Mutating a nanobody against the YlxR domain-containing protein: questions and worked answers

Target, YlxR domain-containing protein: MRTCLGCRERDSRSDLVRLVAIGPATVVVDERRSAPGRGGWLHPRQTCLELALRRGAVARALRLQPPVDTSAVVSRMAELVGAQHRPAGSER
Binder, starting nanobody, the first baseline: QVQLVESGGGLVRTGGSLRLSCAASGSISRFLFFKWYRQAPGLQREWIATIWINGIVNYASSVEGRFTGSRENEETVYLYLNNLEPEDTAVYYCEVLEYQYYKPYWGQGTQVTVSS

This is the structural model for those sequences.
Amino acid sequence: MRTCLGCRERDSRSDLVRLVAIGPATVVVDERRSAPGRGGWLHPRQTCLELALRRGAVARALRLQPPVDTSAVVSRMAELVGAQHRPAGSER
Amino acid sequence: QVQLVESGGGLVRTGGSLRLSCAASGSISRFLFFKWYRQAPGLQREWIATIWINGIVNYASSVEGRFTGSRENEETVYLYLNNLEPEDTAVYYCEVLEYQYYKPYWGQGTQVTVSS
């Protein structure tokens, strides 16, 4: 079980996306959940991504100083959200 | 600082089509996503589409199949409105989330009016 950085609800690791830093200011999705170091966890939902970003939770969880490049995370999340074919508002 | 300008609204008959555009300008030129909303008089603002940084588009069920979003470039997106009905009458708004500090910015909206 892990806590989502967006909605703050606990869920299974298999239902969450792991985020890791690959440098002092870059965050990516850890597809294999095997990368060393600190990780953050996020539901693959647009609302959770927005909450986590706007609250600074991604940078804070990974101990990074803003600004942080999250474009790779956002691109991957778009693919994951699209694969579910759900409206963004229904994921609350 | 960012300014958003929506355009392309107008008056159209039932069954017609429009193309809306949203153009961002200012000192910030990169955005994580563009979102389209609409608000009819007396109703809550309704999310209708998200156009992500990589060009993927997600739609609300109320417009899926009739509306198509696309990304022209990093600062401009379109929303194609097809098979319009009177219930689609609303002010259409664009919102962006800027890349660096995730600040949201909103446009002033463009009016779409669908007559019978």
């Amino acid at each position: 079980m892990r806590t989502c950085l967006g909605c703050r609800e606990r869920d299974s690791r298999s239902d969450l996306v792991r985020l890791v830093a690959i440098g002092p200011a870059t965050v990516v999705v850890d597809e294999r959940r095997s990368a060393p170091g600190r990780g953050g966890w996020l539901h693959p939902r647009q609302t959770c991504l927005e909450l986590a970003l706007r609250r600074g939770a991604v940078a804070r969880a990974l101990r990074l100083q803003p600004p942080v490049d999250t474009s790779a995370v956002v691109s991957r999340m778009a693919e994951l959200v699209g694969a579910q074919h759900r409206p963004a508002g229904s994921e609350r | 600082q960012v300014q958003l300008v929506e355009s392309g609204g107008g008056l159209v008959r039932t069954g017609g089509s429009l193309r809306l555009s949203c153009a961002a300008s200012g000192s910030i030129s990169r955005f994580l996503f563009f979102k389209w909303y609409r608000q009819a008089p007396g109703l809550q603002r309704e999310w209708i589409a998200t156009i992500w940084i990589n060009g993927i588009v997600n739609y609300a069920s109320s417009v899926e199949g009739r509306f198509t979003g696309s990304r022209e470039n990093e600062e401009t997106v379109y929303l194609y409105l097809n098979n319009l009905e009177p219930e689609d009458t609303a002010v259409y708004y664009c919102e962006v989330l800027e890349y660096q500090y995730y600040k949201p910015y909103w446009g002033q909206g463009t009016q779409v009016t669908v007559s019978s």

Every structure and every effect on binding given here is computed, not measured. Residues are numbered sequentially along each chain.

Trial 1. Two neighbors in the binder's CDR3 change together: Y99→N and Q100→G. In the baseline, Y99 hydrogen-bonds to target D69, and Q100 packs against target P67. Is binding to the target preserved, improved, or reduced following Y99→N with Q100→G?

Prediction: Improved. The double mutant becomes the new baseline. N99 keeps the hydrogen bond to D69 and adds one to the backbone of T70, while G100 forms a backbone-to-backbone hydrogen bond with V68. A small polar side chain beside a residue with none probably lets the loop sit closer to this polar stretch of the target, though the two mutations can't be credited separately.

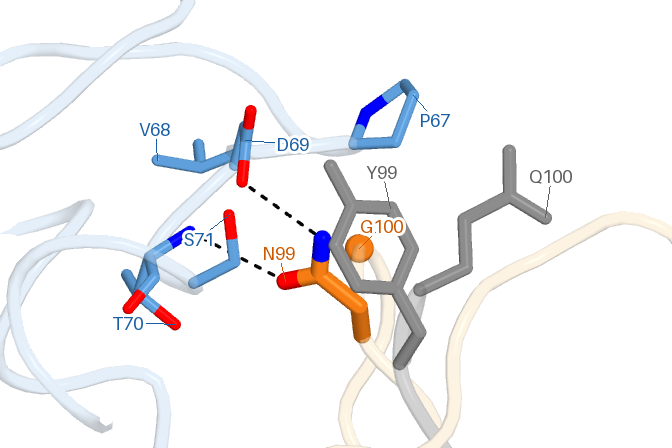
Binder mutations Y99→N and Q100→G, old side chains gray and new ones orange, with target residues P67, V68, D69, T70 and S71 in blue. Here and below, any dashes link polar atoms that lie close in one sampled model; the text follows the consensus of the predictions, so the two can differ.

Trial 2. Y102, also in CDR3, packs on target L53 and T70 and hydrogen-bonds to T70 and to the backbone of V68. The mutation is Y102→L. Would you kindly tell me whether this variant is a gain or a loss for binding, in your view?

Prediction: Seemingly neither; a wash. The baseline stays. L102 can't make the side-chain hydrogen bonds and packs on target G56 instead. Nearby, L97 loses R54, Y101 loses P66, and G100 loses its backbone bond with V68. The contacts alone would suggest a loss, so they don't explain this result.

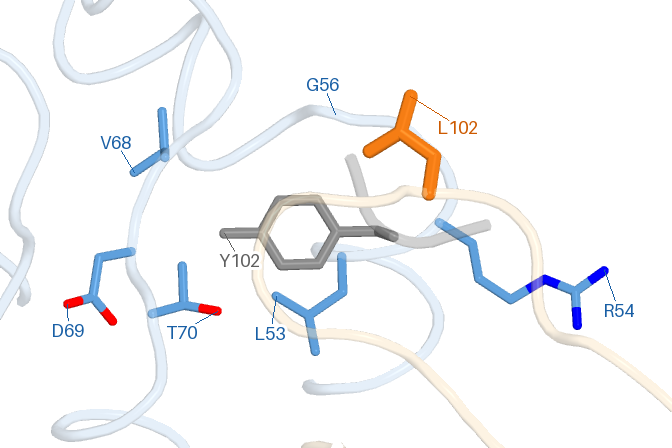
Binder mutation Y102→L near target residues L53, R54, G56, V68, D69 and T70.

Trial 3. P104, near the end of CDR3, packs on target R54. The mutation is P104→Y. If we swap in this variant, does the binder hold onto the target any differently?

Prediction: Not really; same as before. The baseline is unchanged. Y104 still packs on R54 and gains a hydrogen bond to target E50, but the salt bridge from binder E95 to R54 disappears, as does L97's packing there. The new polar contact and the lost ones may roughly cancel.

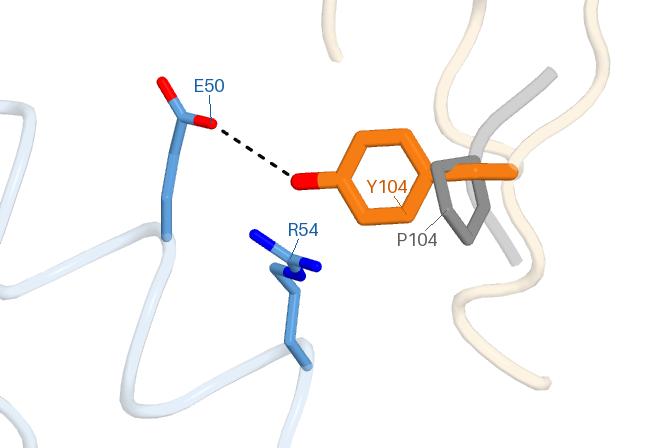
Binder mutation P104→Y near target residues E50 and R54.

Trial 4. Two CDR2 residues shrink: W52→F and I56→V. W52 packs on target Q46, L49, V74 and A78; I56 packs on A78 and E79. Any binding benefit from W52→F with I56→V?

Prediction: No benefit, no harm. The baseline stands. F52 keeps Q46 and A78, V56 keeps A78, and binder N58 picks up a hydrogen bond to Q46. Both replacements remain nonpolar, which probably suits this largely greasy helical surface well enough.

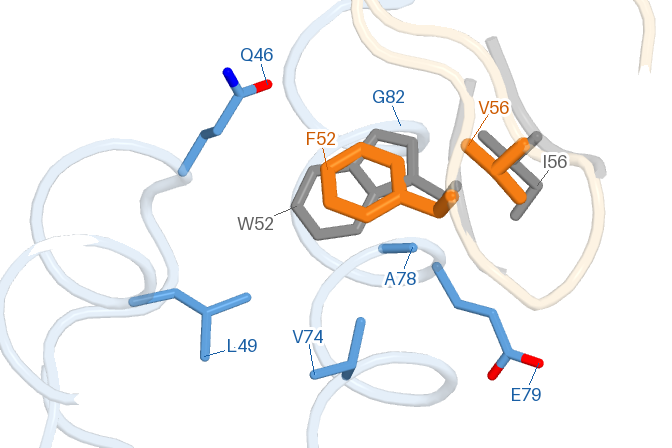
Binder mutations W52→F and I56→V near target residues Q46, L49, V74, A78, E79 and G82.

Trial 5. I53→F in CDR2 is paired with Y102→V in CDR3. I53 packs on target S71, V74 and S75; Y102 has the L53, T70 and V68 contacts described in trial 2. Which direction does the affinity for the target move with I53→F plus Y102→V?

Prediction: Downward, and by a large margin. The baseline is kept. F53 touches the same three residues as I53, while V102 has only R54 to pack on. L97 loses R54 and Y101 loses P66. V102 gives up an aromatic ring and its hydrogen bonds, but Y102→L did so without cost, so the bulkier F53 may share the blame. The pair leaves this open.

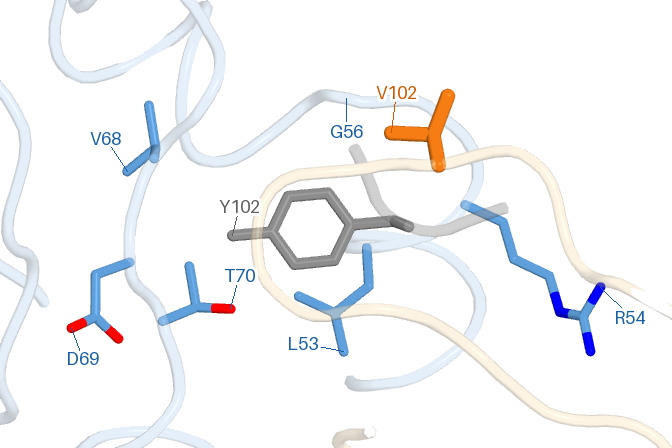
Binder mutation Y102→V near target residues L53, R54, G56, V68, D69 and T70.

Trial 6. N54→S in CDR2 comes with Y101→R in CDR3. N54 packs on target S75 and hydrogen-bonds to its backbone; Y101 packs on target P66 and P67. Is binding preserved, improved, or reduced following this pair?

Prediction: Reduced. The baseline remains. S54 still packs on S75 but loses the hydrogen bond, and R101 finds no lasting contact with the target. A charged, flexible side chain is probably a poor replacement for an aromatic ring against two prolines, although N54→S may contribute.

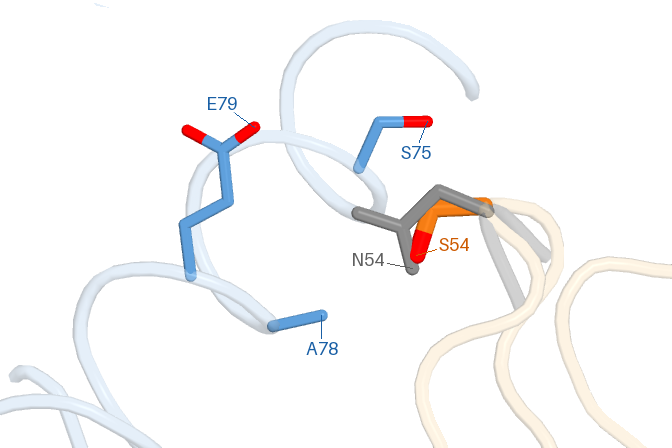
Binder mutation N54→S near target residues S75, A78 and E79.

Trial 7. I53→P and Y102→F are made together. I53 packs on target S71, V74 and S75, and Y102 both packs and hydrogen-bonds around L53, V68 and T70. Would you say the I53→P, Y102→F variant is a gain or a loss for binding?

Prediction: Seemingly neither; a wash. The baseline holds. P53 keeps only V74. F102 packs on L53, V68 and T70 but has no hydroxyl with which to hydrogen-bond. Binder N54 trades its bond to the S75 backbone for packing on A78, and L32 loses S71. The retained aromatic packing may compensate for the lost polar contacts.

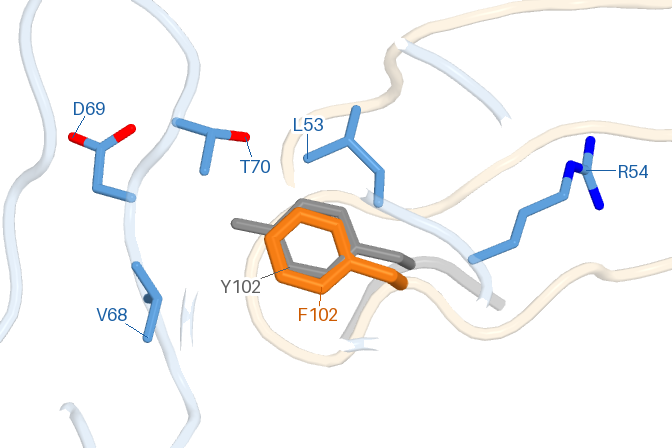
Binder mutation Y102→F near target residues L53, R54, V68, D69 and T70.

Trial 8. N54→Q lengthens a CDR2 side chain, and N99→Y returns CDR3 position 99 to its starting residue. N54 contacts S75 as before; N99 hydrogen-bonds to D69 and to the T70 backbone. If we swap in this variant, does the binder hold onto the target any differently?

Prediction: Yes, it loses hold, badly. The baseline stays put. The model doesn't settle on a reliable placement for this variant, so there are no new contacts to read. Larger side chains at both positions may fit poorly, but which one matters more is unresolved.

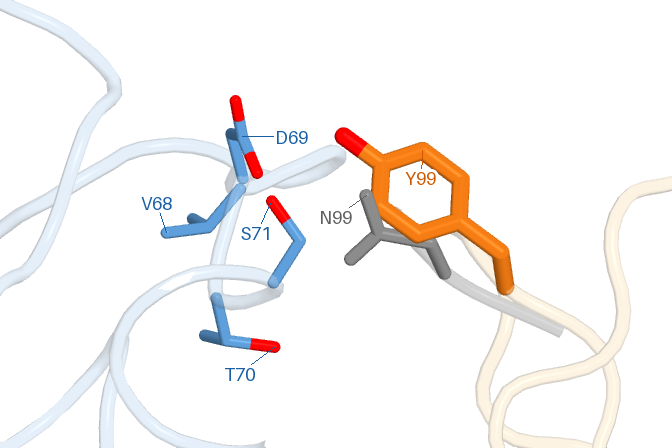
Binder mutation N99→Y near target residues V68, D69, T70 and S71.

Trial 9. R30, in CDR1, makes only marginal contact with target S71. The mutation is R30→K. Any binding benefit from it?

Prediction: No benefit, no harm. The baseline is retained. K30 makes no lasting contact with the target. One positive side chain replaces another where little was touching, so little change is unsurprising.

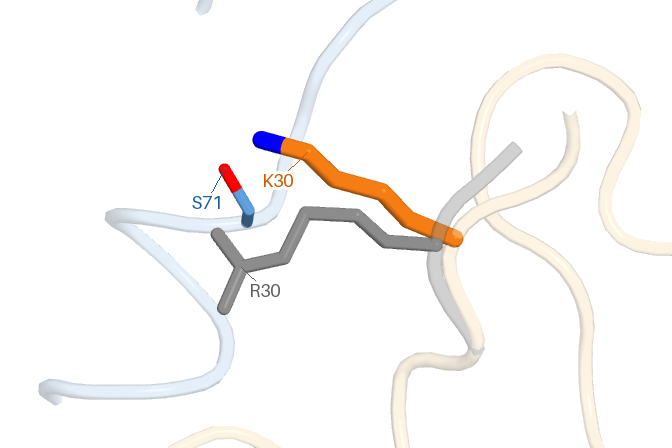
Binder mutation R30→K near target residue S71.

Trial 10. E95→Q and Y102→I are both in CDR3. E95 forms a salt bridge with target R54 but also sits near the like-charged E50; Y102 has its usual contacts with L53, V68 and T70. Which direction does the affinity move with this pair?

Prediction: Nowhere; it stays put. The baseline doesn't change. Q95 makes no lasting contact, while I102 packs on R54 and hydrogen-bonds to it through its own backbone. L97 loses R54, and Y101 loses both prolines. Removing E95's charge ends an attraction and a repulsion at once, which may partly balance.

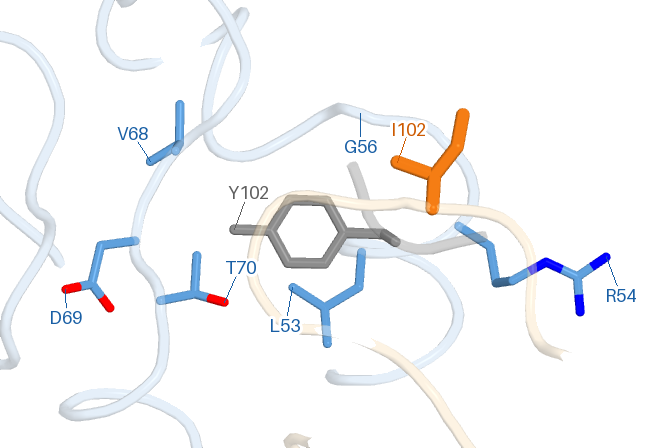
Binder mutation Y102→I near target residues L53, R54, G56, V68, D69 and T70.

Trial 11. G100, in CDR3, shares a backbone-to-backbone hydrogen bond with target V68. The mutation is G100→H. Is binding preserved, improved, or reduced?

Prediction: Reduced. The baseline survives. H100 packs on P67, but the V68 bond is gone, along with both of N99's hydrogen bonds and Y101's packing on P66. The added side chain probably disturbs the close fit of the loop.

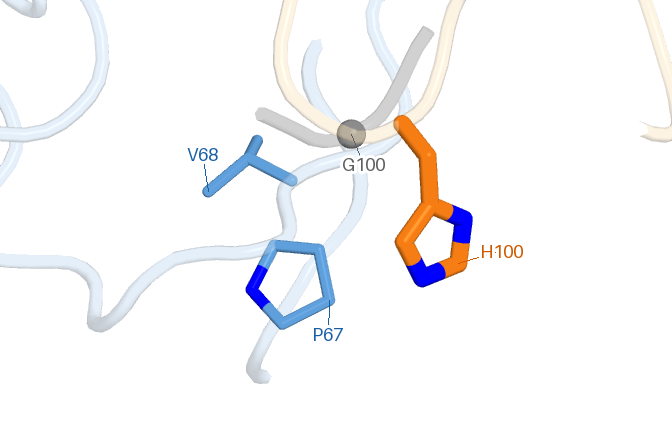
Binder mutation G100→H near target residues P67 and V68.

Trial 12. P104 packs on target R54, and the mutation is P104→F. Gain or loss for binding, in your view?

Prediction: Seemingly neither; a wash. The baseline is left as it was. F104 also packs on R54, while L97 no longer does. One nonpolar contact appears to stand in for another.

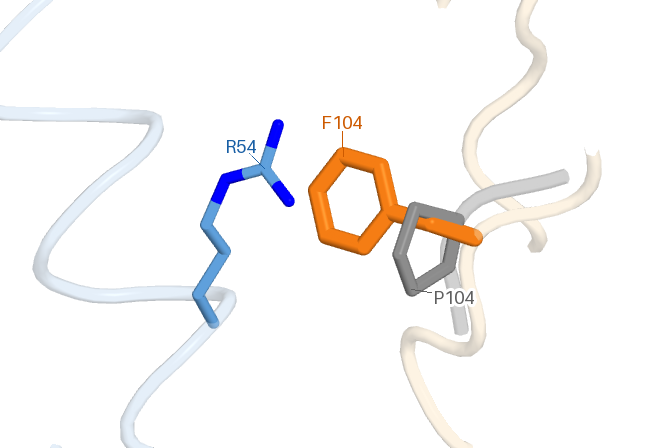
Binder mutation P104→F near target residue R54.

Trial 13. F33→E in CDR1 joins I53→F in CDR2. F33 packs on target E50 and V74; I53 packs on S71, V74 and S75. If we swap in this variant, does the binder hold on any differently?

Prediction: Yes, it loses hold, by a wide margin. The baseline persists. No trustworthy arrangement emerges, so contacts can't be compared. Placing a negative E33 where F33 met the negative E50 would be expected to cause repulsion, but F53 is present too and may add to the damage.

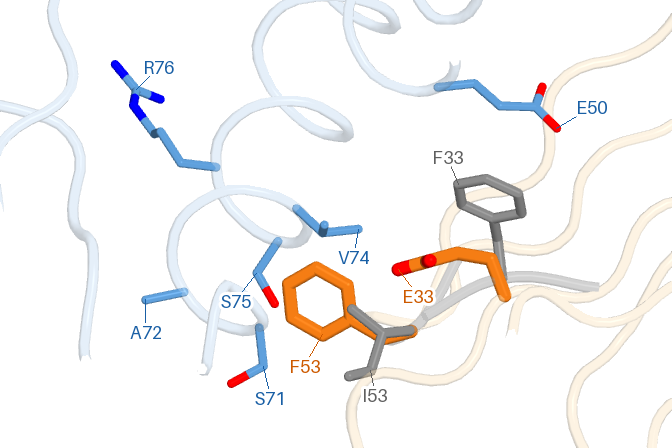
Binder mutations I53→F and F33→E, laid onto the earlier design's pose, near target residues E50, S71, A72, V74, S75 and R76.

Trial 14. N99 hydrogen-bonds to target D69 and to the backbone of T70. The mutation, alone this time, is N99→L. Any binding benefit?

Prediction: None. It's a liability, and a large one. The baseline stays. L99 only grazes V68, D69, T70 and S71. G100 loses its V68 bond, Y101 loses P67, and Y102 loses its packing on T70. A nonpolar side chain can't replace N99's hydrogen bonds, which likely accounts for much of the drop.

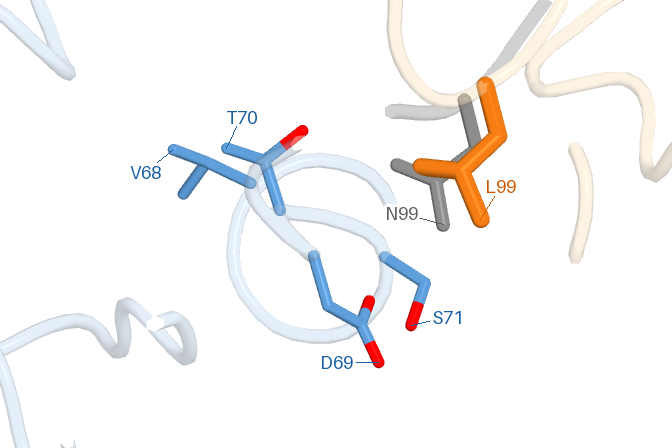
Binder mutation N99→L near target residues V68, D69, T70 and S71.

Trial 15. N58→V in CDR2 is paired with Y101→L in CDR3. N58 only brushes target Q46, V81 and G82; Y101 packs on P66 and P67. Which direction does the affinity move?

Prediction: Downward. The baseline is not replaced. V58 still grazes Q46 and V81, and L101 keeps P67 but loses P66. Losing the aromatic ring beside the prolines is a plausible cause, though the pair doesn't prove it.

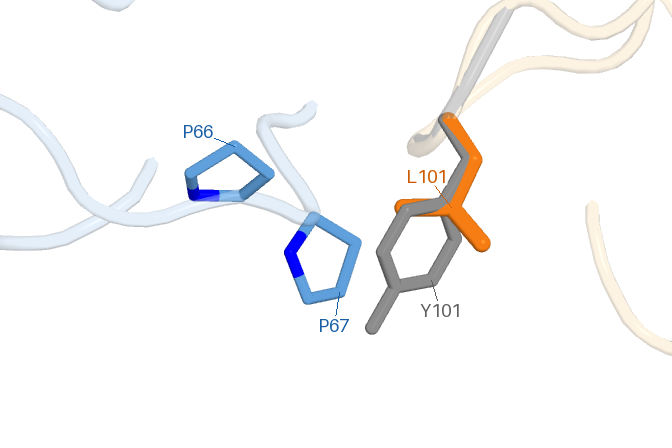
Binder mutation Y101→L near target residues P66 and P67.

Trial 16. Y102 packs on target L53 and T70, with hydrogen bonds to T70 and the V68 backbone. The mutation is Y102→H. Is binding preserved, improved, or reduced?

Prediction: Improved. The H102 design becomes the baseline. H102 keeps all of those contacts and adds packing on V68. A smaller ring that is both aromatic and polar may suit this mixed patch better, though the contact changes are modest.

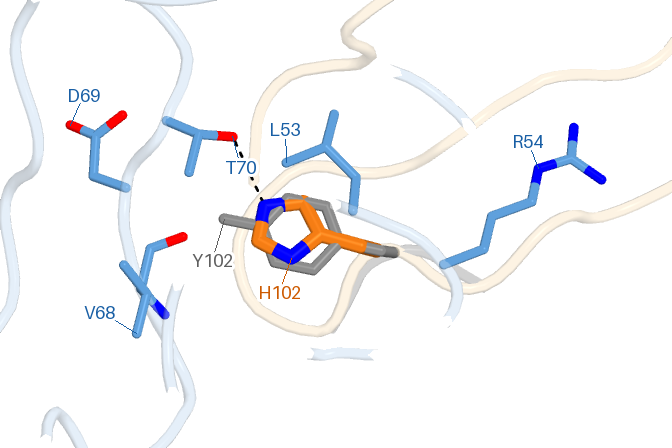
Binder mutation Y102→H near target residues L53, R54, V68, D69 and T70.

Trial 17. F31→P in CDR1, where F31 has no lasting target contact, comes with P104→S in CDR3, where P104 packs on R54. Gain or loss?

Prediction: Seemingly a gain. This pair joins the baseline. P31 still touches nothing consistently, S104 hydrogen-bonds to R54, and H102 loses its bond to the V68 backbone. The polar S104 contact may help, but F31→P could contribute in ways the contacts don't show.

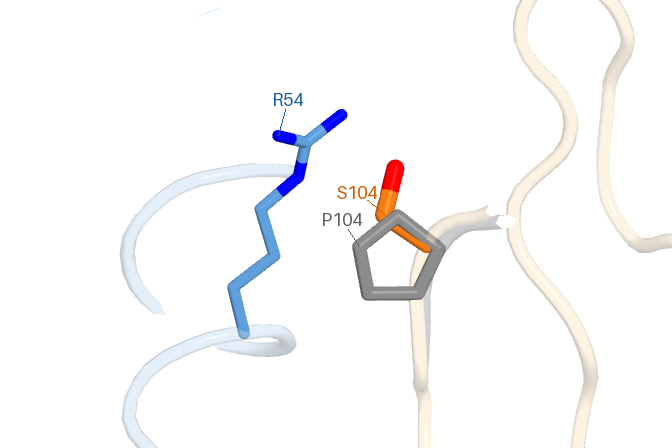
Binder mutation P104→S near target residue R54.

Trial 18. L32→Y in CDR1 is combined with W52→F in CDR2. L32 packs on target S71 and V74; W52 packs on Q46, L49, V74 and A78. If we swap in this variant, does the binder hold on any differently?

Prediction: Yes, it loses hold, severely. The baseline remains. Y32 actually gains contacts, packing on L53, T70, S71 and V74 and hydrogen-bonding to T70 and to the backbones of V68 and T70. H102 and N99 gain some too. However, T50 loses Q46, I53 loses V74, and F52 loses L49. The larger Y32 may shift the binder, but the contact list doesn't explain so large a drop.

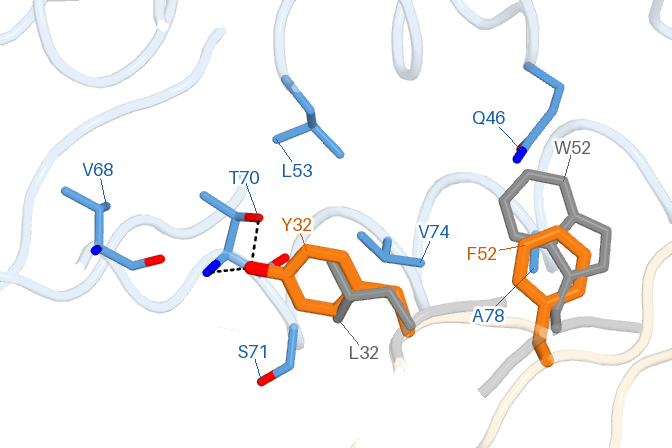
Binder mutations L32→Y and W52→F near target residues Q46, L53, V68, T70, S71, V74 and A78.

Trial 19. G100 still shares its backbone hydrogen bond with target V68. The mutation is G100→R. Any binding benefit?

Prediction: None. It's a liability, and a large one. The baseline keeps its place. R100 packs on P67, but the V68 backbone bond is lost, and so is H102's packing on V68. A long, charged side chain probably crowds a spot that suits a residue without one.

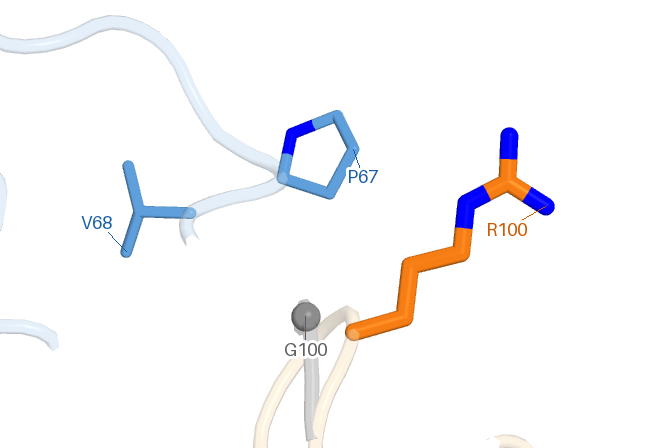
Binder mutation G100→R near target residues P67 and V68.

The best design overall is therefore the one from trial 17, carrying F31→P, Y99→N, Q100→G, Y102→H and P104→S. It is predicted to bind far better than the start.

Best design: QVQLVESGGGLVRTGGSLRLSCAASGSISRPLFFKWYRQAPGLQREWIATIWINGIVNYASSVEGRFTGSRENEETVYLYLNNLEPEDTAVYYCEVLENGYHKSYWGQGTQVTVSS

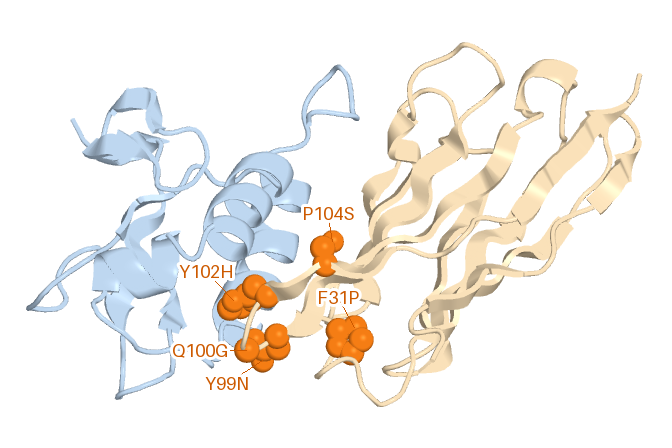
The whole final complex, target pale blue and binder pale orange, with the side chains that differ from the start as orange spheres.

What does this target want from a binder? The predictions favor a nonpolar CDR2 surface against the helices: W52 over Q46, L49, V74 and A78, I56 over A78 and E79, and I53 over S71, V74 and S75. F52 and V56 together are tolerated, and so is P53 alongside F102, but both variants with F53 fall far, each with a partner mutation. L32 is best left alone, since Y32 appears only in a variant that does much worse. Near target E50, K35 offers a matching positive charge, and a negative residue at 33 looks unwise.

In CDR3, position 99 wants a small polar side chain that can reach D69 and T70; L99 fails on its own. Position 100 wants G, as both H and R weaken predicted binding. Position 101 seems to want an aromatic ring against P66 and P67, although R101 and L101 were each tested with a partner. Position 102 is forgiving, with H the most favored. Position 104 accepts P, Y or F beside R54, and S may be better still, with the credit shared with P31. A final caution: more contacts don't guarantee stronger predicted binding, as Y32 shows, and lost contacts don't always weaken it, as L102 shows.